# Editing a nanobody against a phage head-tail adapter protein

Target, a phage head-tail adapter protein: MAGITLAQAQAQLDAYLAAEIAVLANQSYEISGRKFTRADLASIQLGIETWSNRVSLLSTRSQGRGRARTVVLGG

Starting nanobody (both chains are numbered sequentially): QVQLQESGGGTVQPGGSLKLSCSAAPETSLVIKIMGWFRQAPGQEREFVAGIRWRGGSTYYADSVKGRFTISRDNAMNAVYLQMNSVKAEDTAVYYCAAQVTPRELDDESNYVYWGQGTQVTVSS

Computed backbone of the complex, before any changes:
């Protein structure tokens, strides 16, 4: 987990979501040379949860959402 | 790639009504678990407005909008709506649609991993 950027975590999450979409349509999907099929649905869903948690954690640390650089709410 | 697009923003008089829409590509409905609306007024932090679970349809509202705003969904259109009734000047903000792909608390901004670009709502006389 150390050394993974928000952009890298987002890219992984996007890939696992694409894999779920594909296998639910009875197609295969490849992530980093690994092929996923419908039989791998549980592994795909675990990957989605893992990478969603990482994106959430990294987003909280970076505070990327339109953040005020002075960060003070009128207080 | 989950891409969310808001529409329906505009100017509305105090006490009036406005309906916002947020759409997602049809294939992404398979992976979206929760949709939510957030808003950000100038100089303020973004705040939760309303959320809905994709499955089951349960909803949750910020206290400031409860009874005035209604979140709903349309499975056929892969869309979620925010019906804004009895609007007030304090409702003026950019409204953002957002999605969770692993279901967590609806009102926690950090759980939403995909975001739309926002639509402006202005409440003025």
């Amino acid at each position: 987990m150390a050394g993974i950027t928000l952009a890298q975590a987002q890219a992984q999450l996007d890939a696992y979501l694409a894999a779920e979409i594909a296998v639910l349509a009875n197609q295969s999907y490849e992530i980093s040379g690994r092929k996923f099929t419908r039989a791998d649905l549980a592994s795909i869903q675990l990957g989605i949860e893992t990478w969603s948690n990482r994106v959430s954690l990294l987003s909280t640390r970076s505070q990327g959402r339109g953040r005020a650089r002075t960060v003070v709410l009128g207080g | 790639q989950v891409q969310l697009q808001e529409s329906g923003g505009g100017t509305v008089q105090p006490g009036g009504s406005l309906k916002l829409s947020c759409s997602a590509a049809p294939e992404t409905s398979l992976v979206i678990k929760i949709m939510g609306w957030f808003r950000q007024a100038p100089g303020q932090e973004r705040e939760f407005v309303a959320g809905i679970r994709w499955r089951g349809g349960s909803t949750y509202y910020a206290d400031s909008v409860k009874g005035r705003f209604t979140i709903s969904r349309d499975n056929a259109m892969n869309a979620v709506y925010l019906q804004m009734n009895s609007v007030k000047a304090e409702d003026t903000a950019v409204y953002y649609c957002a999605a969770q792909v692993t279901p967590r608390e609806l009102d926690d901004e950090s759980n939403y991993v995909y975001w739309g670009q926002g639509t402006q709502v202005t409440v003025s006389s």

Every structure and every change in binding described here is a computational prediction, not a measurement.

## CDR1 and CDR3 against the target's helices

The first variant makes T28I and V31A in CDR1, and our model suggests that the pair hinders recognition of the target. Binder T28 has no steady contact, while V31 nestles against target L17, E20 and I21. The variant cannot be placed reliably. Alanine may cover that largely nonpolar patch too thinly, though the edits are not separated. The starting design remains the template, the best design so far on which each variant is built.

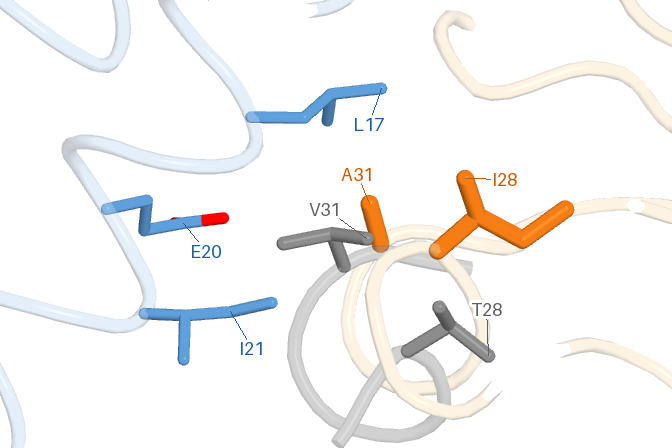
V31A and T28I beside target L17, E20 and I21, with old side chains in gray, new ones in orange and target residues in blue. Dashes in these pictures mark polar contacts in a single prediction; the description keeps to bonds found in a majority of the models.

With T102W in CDR3, the binder is predicted to grip the target better. The threonine rests against target E49 alone, whereas tryptophan also reaches Q45, one helical turn away. Its broad ring probably covers the carbon-rich stems of these polar side chains. This variant becomes the template.

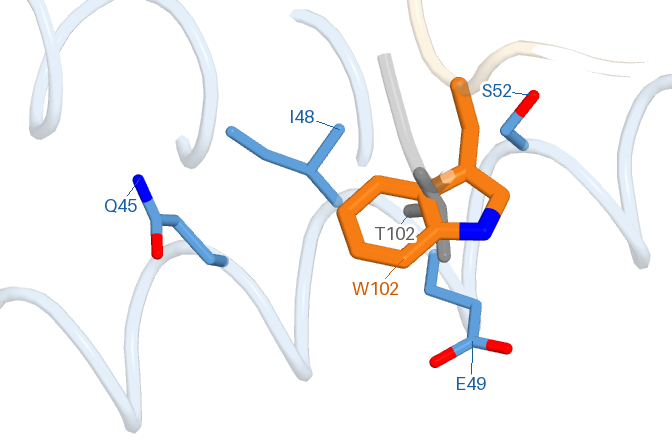
T102W with target Q45, I48, E49 and S52.

Here R104G and S110N together lower predicted binding sharply. In the template, binder R104 hydrogen-bonds to target N53, and binder S110 has a backbone hydrogen bond with target S56. The variant finds no dependable placement. Glycine removes the arginine side chain and may loosen CDR3, but the asparagine could share the blame.

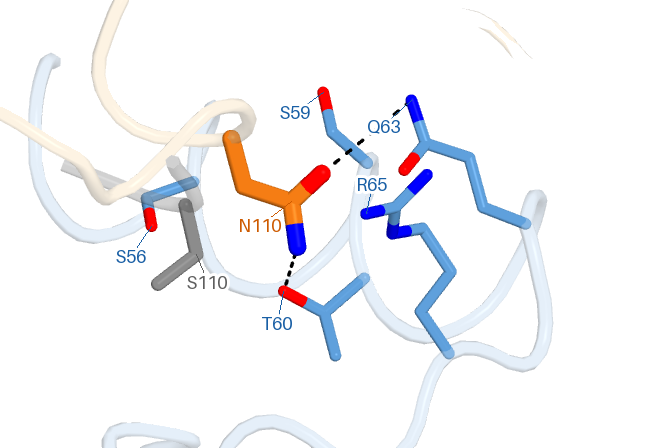
S110N with target S56, S59, T60, Q63 and R65.

## The rim near target L24 and S56

Think of E27Q with L30Y as a downgrade to predicted binding. Binder E27 lies against target I21, which the glutamine only grazes. Binder position 30 trades a faint touch on I21 for tyrosine packing against target L24. The new contact apparently does not repay the looser hold on I21, or the ring fits awkwardly. Neither edit is kept.

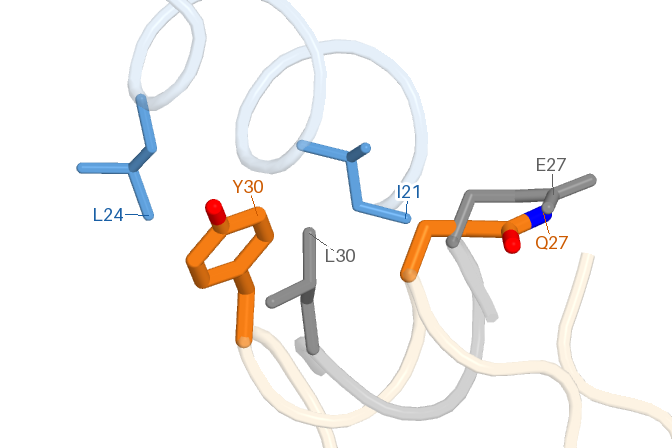
L30Y and E27Q with target I21 and L24.

Our model suggests that L30I with N111Y enhances recognition of the target. The isoleucine settles against target L24, a natural pairing of aliphatic side chains, and binder T28 takes over from E27 against target I21. In CDR3, the asparagine only brushes target S56, and the tyrosine is similarly light on S56 and R69. The contacts point toward CDR1 as the source of the gain without isolating it. Both edits join W102 in the template.

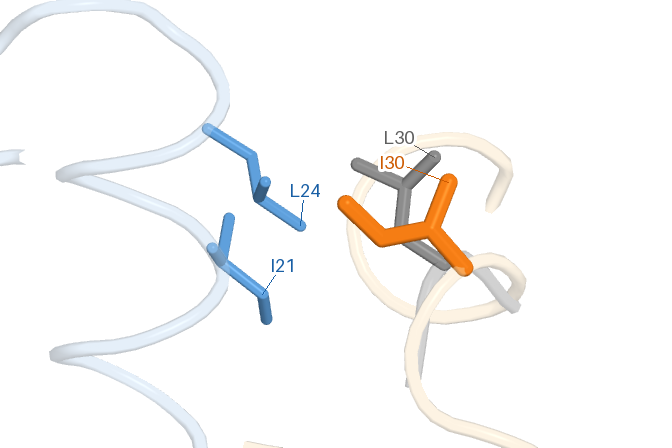
L30I with target I21 and L24.

With Y111S, the binder is expected to grip the target about the same. Serine keeps the glancing contact with target S56 and gives up the one with R69. The aromatic ring therefore seems to add little, which fits the idea that I30 matters more in the preceding pair. The template keeps Y111.

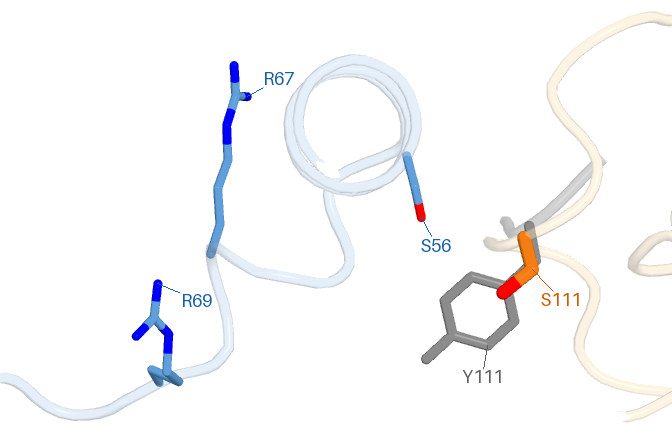
Y111S with target S56, R67 and R69.

## The helical face and its border

Here W102D lowers computed binding steeply. The tryptophan spans target Q45 and E49, and with aspartate the binder has no reliable position. A likely reason is that the edit both removes the broad ring and brings a negative charge close to the acidic target E49. W102 stays.

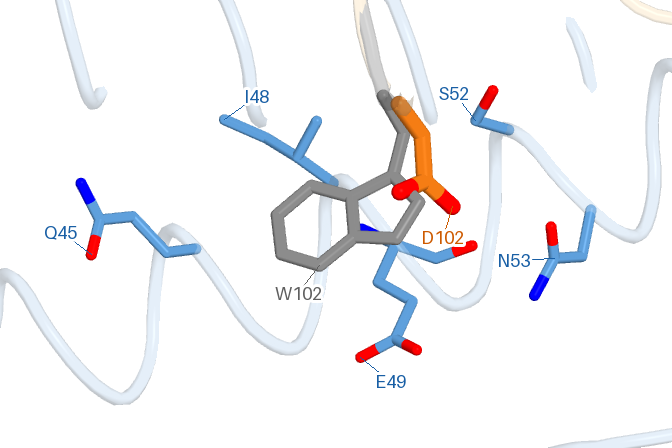
W102D, laid onto the template's pose, with target Q45, I48, E49, S52 and N53.

Think of V31L as a large downgrade to modelled binding. Leucine still meets target L17, E20 and I21, but binder T28 loses its contact with target I21, and binder I30 comes away from target L24. The longer side chain seems to prop CDR1 off the helix. Even a conservative edit can keep its own contacts while costing its neighbors theirs.

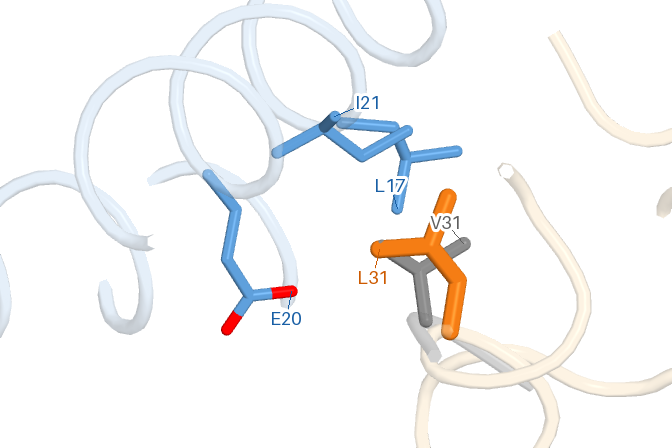
V31L with target L17, E20 and I21.

Our model suggests that D108Y with E109R severely hinders recognition of the target. In the template, binder D108 only skims target R69, and binder E109 skims target Q63 and R65. The variant has no trustworthy placement. Losing both negative charges and adding a positive one near these arginines may be unfavorable, although such light contacts hardly explain the size of the drop.

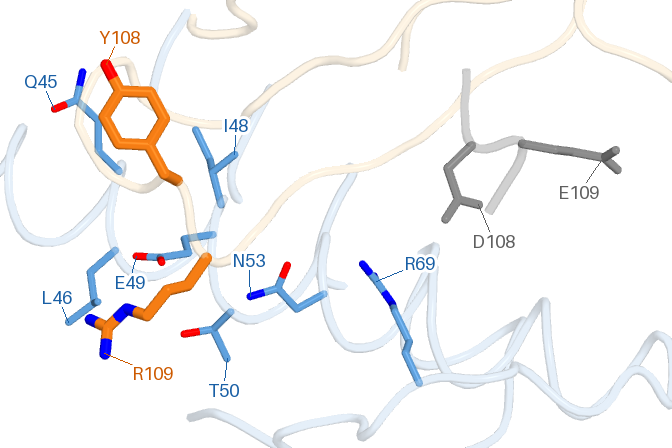
E109R and D108Y, laid onto the template's pose, with target residues including Q45, E49, N53 and R69.

With Y114G, the binder is predicted to grip the target far worse. The tyrosine hydrogen-bonds to target Q10 and D14 while its ring lies over L13 and L17, and glycine holds no steady contact at all. The binder shifts, bringing its Y111 against target S56 and taking its T28 off target I21. Y114 looks like an anchor, matched to a nonpolar patch with a polar edge.

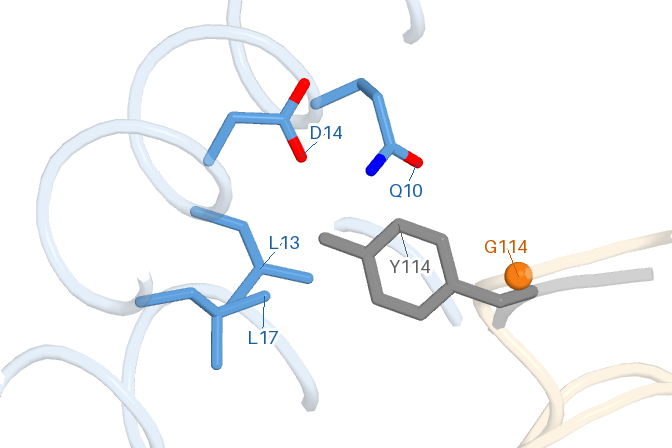
Y114G with target Q10, L13, D14 and L17.

Here V101W greatly lowers predicted binding. Binder V101 sits against target L13 and L17, the same leucines that binder Y114 covers. With tryptophan, no convincing complex emerges. The side chain that helps at neighboring position 102 is probably too bulky for this spot.

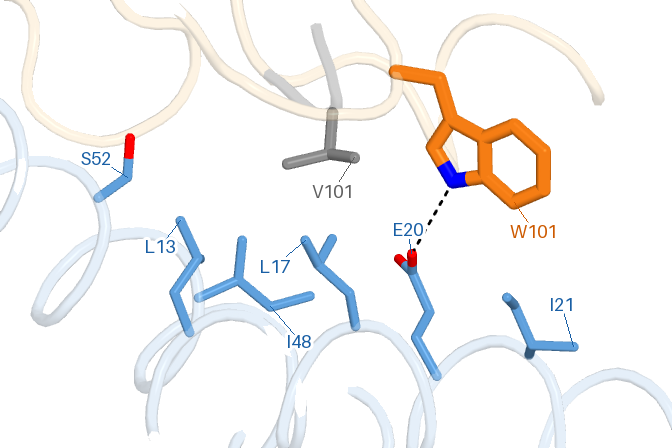
V101W with target L13, L17, E20, I21, I48 and S52.

Think of E27D with Y114Q as a major downgrade to computed binding. Binder E27 makes only marginal contact with target I21 in this template, whereas Y114 engages target Q10, L13, D14 and L17. The variant's placement is uncertain. Glutamine can form hydrogen bonds but has no ring to lay over the leucines. Given the result for Y114G, it is the likelier cause, though E27D is not tested alone.

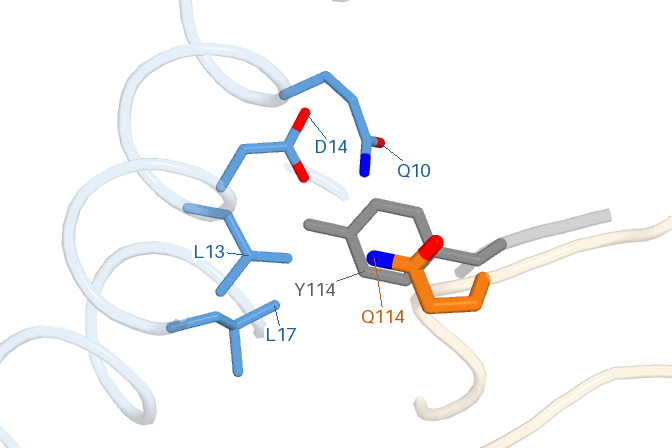
Y114Q with target Q10, L13, D14 and L17.

## CDR3 from position 101 to 111

W102T and Y111N restore two starting residues, and our model suggests that together they strongly hinder recognition of the target. The threonine keeps target E49 but loses Q45, and the asparagine only grazes target S56. Binder V31 also loses its contact with target E20. Since T102W helps by itself and Y111S changes little, the missing tryptophan probably accounts for much of the loss.

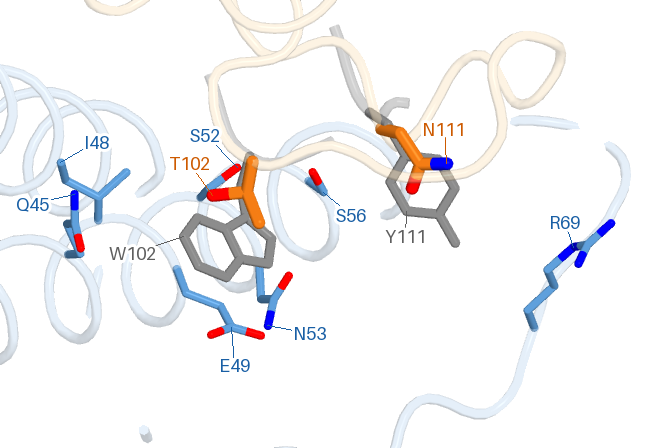
W102T and Y111N with target residues including Q45, E49, S56 and R69.

With D108P and Y111K, the binder's modelled grip is much worse. The proline has no steady contact and the lysine just brushes target S56, so neither position touches target R69 any longer. Proline may distort the loop, and the more positive charge may sit poorly near that arginine. The faint contacts cannot settle which matters.

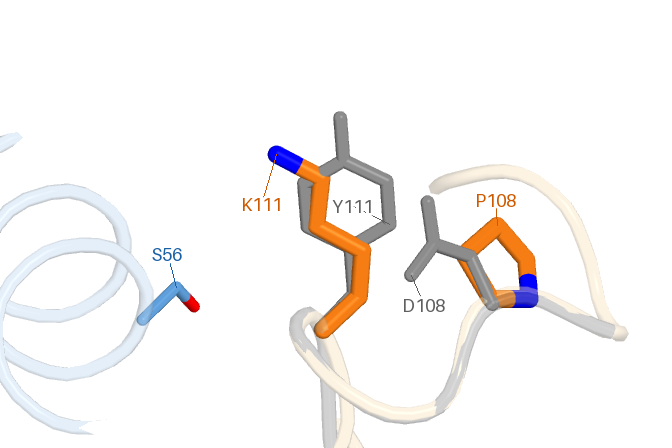
Y111K and D108P with target S56, the template laid onto the variant's pose.

Here D108F, made alone, lowers expected binding by a wide margin. The aspartate has only a fleeting contact with target R69, yet the phenylalanine variant cannot be positioned with confidence. Direct contact does not explain this. All three variants that replace binder D108 fare far worse, so it may support the shape of CDR3 or supply a useful negative charge.

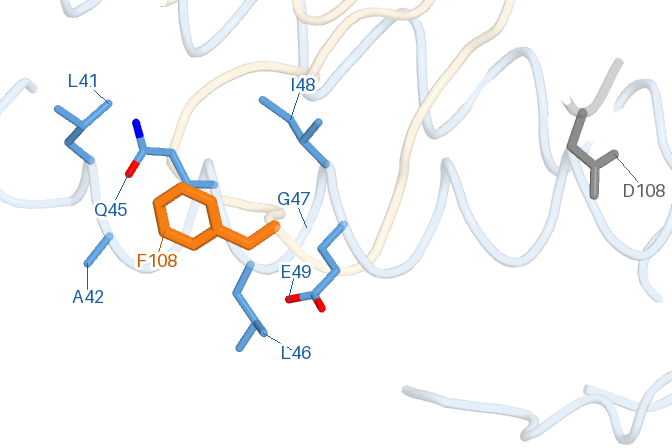
D108F, laid onto the template's pose, with target residues including L41, A42, Q45, L46 and E49.

Think of W102Y with S110N as a predicted downgrade to binding. The tyrosine lies against target E49 and hydrogen-bonds to it, but no longer covers Q45. The asparagine keeps the backbone hydrogen bond with target S56 and adds a hydrogen bond to target T60, and the binder shifts. The added polar bonds apparently do not make up for the smaller ring and the altered seating.

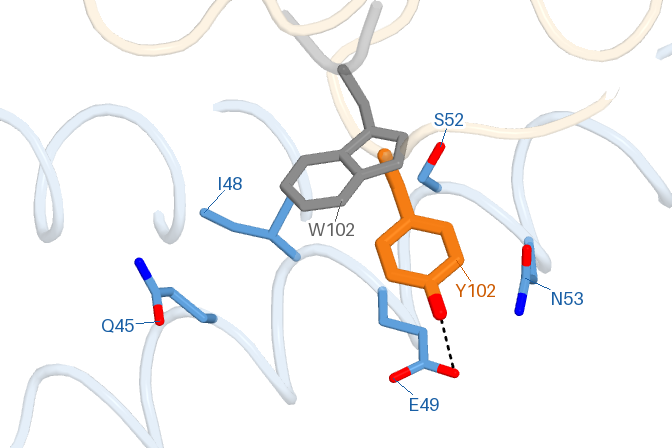
W102Y with target Q45, I48, E49, S52 and N53.

Our model suggests that S110Y with Y111E greatly hinders recognition of the target. In the template, binder S110 has its backbone hydrogen bond with target S56, and binder Y111 lightly touches target S56 and R69. The variant settles into no reliable arrangement. A bulky ring at 110 may crowd this close approach to the helix, though a cost from the glutamate cannot be excluded.

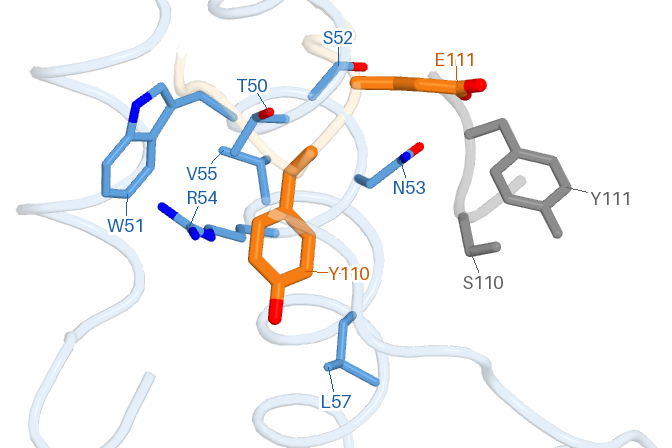
Y111E and S110Y, laid onto the template's pose, with target residues including S52, N53, R54 and V55.

With V101A and S110K, the binder is computed to grip the target far worse. The alanine still meets target L13 and L17, and the lysine preserves the backbone hydrogen bond with target S56. However, the binder shifts: its K33 gains a salt bridge with target E20, while its T28 and I30 lose target I21 and L24. Either edit could drive the movement, and the salt bridge seems a poor trade for the CDR1 packing.

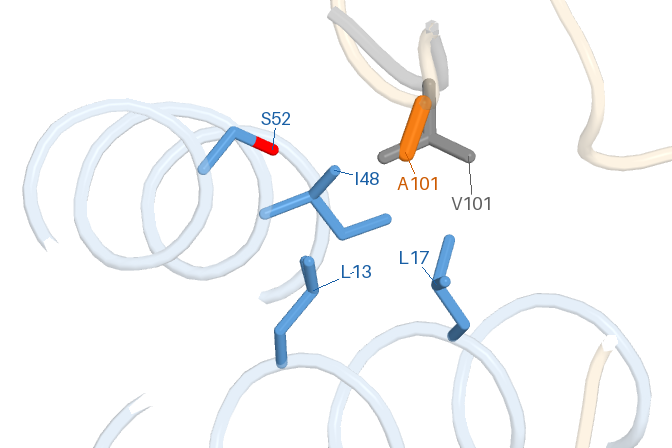
V101A with target L13, L17, I48 and S52.

## The whole interface

The best design carries L30I, T102W and N111Y. It is predicted to bind far better than the starting nanobody, with moderate confidence in the modelled interface.

Final sequence: QVQLQESGGGTVQPGGSLKLSCSAAPETSIVIKIMGWFRQAPGQEREFVAGIRWRGGSTYYADSVKGRFTISRDNAMNAVYLQMNSVKAEDTAVYYCAAQVWPRELDDESYYVYWGQGTQVTVSS

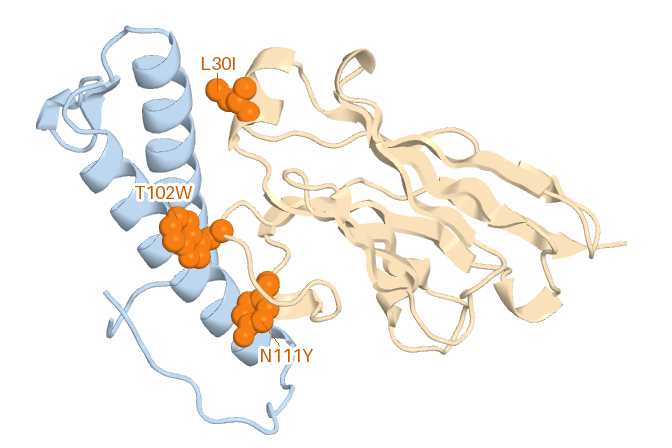
The final complex, with the target in pale blue, the binder in pale orange and the side chains that differ from the start as orange spheres.

The predictions favor a binder that covers the nonpolar stripe of target L13, L17, I21 and L24 with closely fitted side chains. In CDR1, that means valine at 31, with T28 and I30 resting on target I21 and L24. In CDR3, it means valine at 101 and tyrosine at 114, which covers the leucines while hydrogen-bonding to target Q10 and D14. Binder V113, never edited, adds packing against target L13 and V55.

Along the target's other helical stretch, the predictions favor a broad tryptophan at binder position 102 over target Q45 and E49. They also favor keeping binder R104 and a small S110 for their hydrogen bonds with target N53 and S56, although these two are only changed in paired edits. Binder position 111 accepts tyrosine or serine, while D108 is best retained despite its slight contact.

The predictions argue against enlarging either valine at 31 or 101, and the variants that shrink them also lose ground. They likewise disfavor removing the ring at 114, placing an acid at 102, and accepting new polar bonds at the expense of existing packing.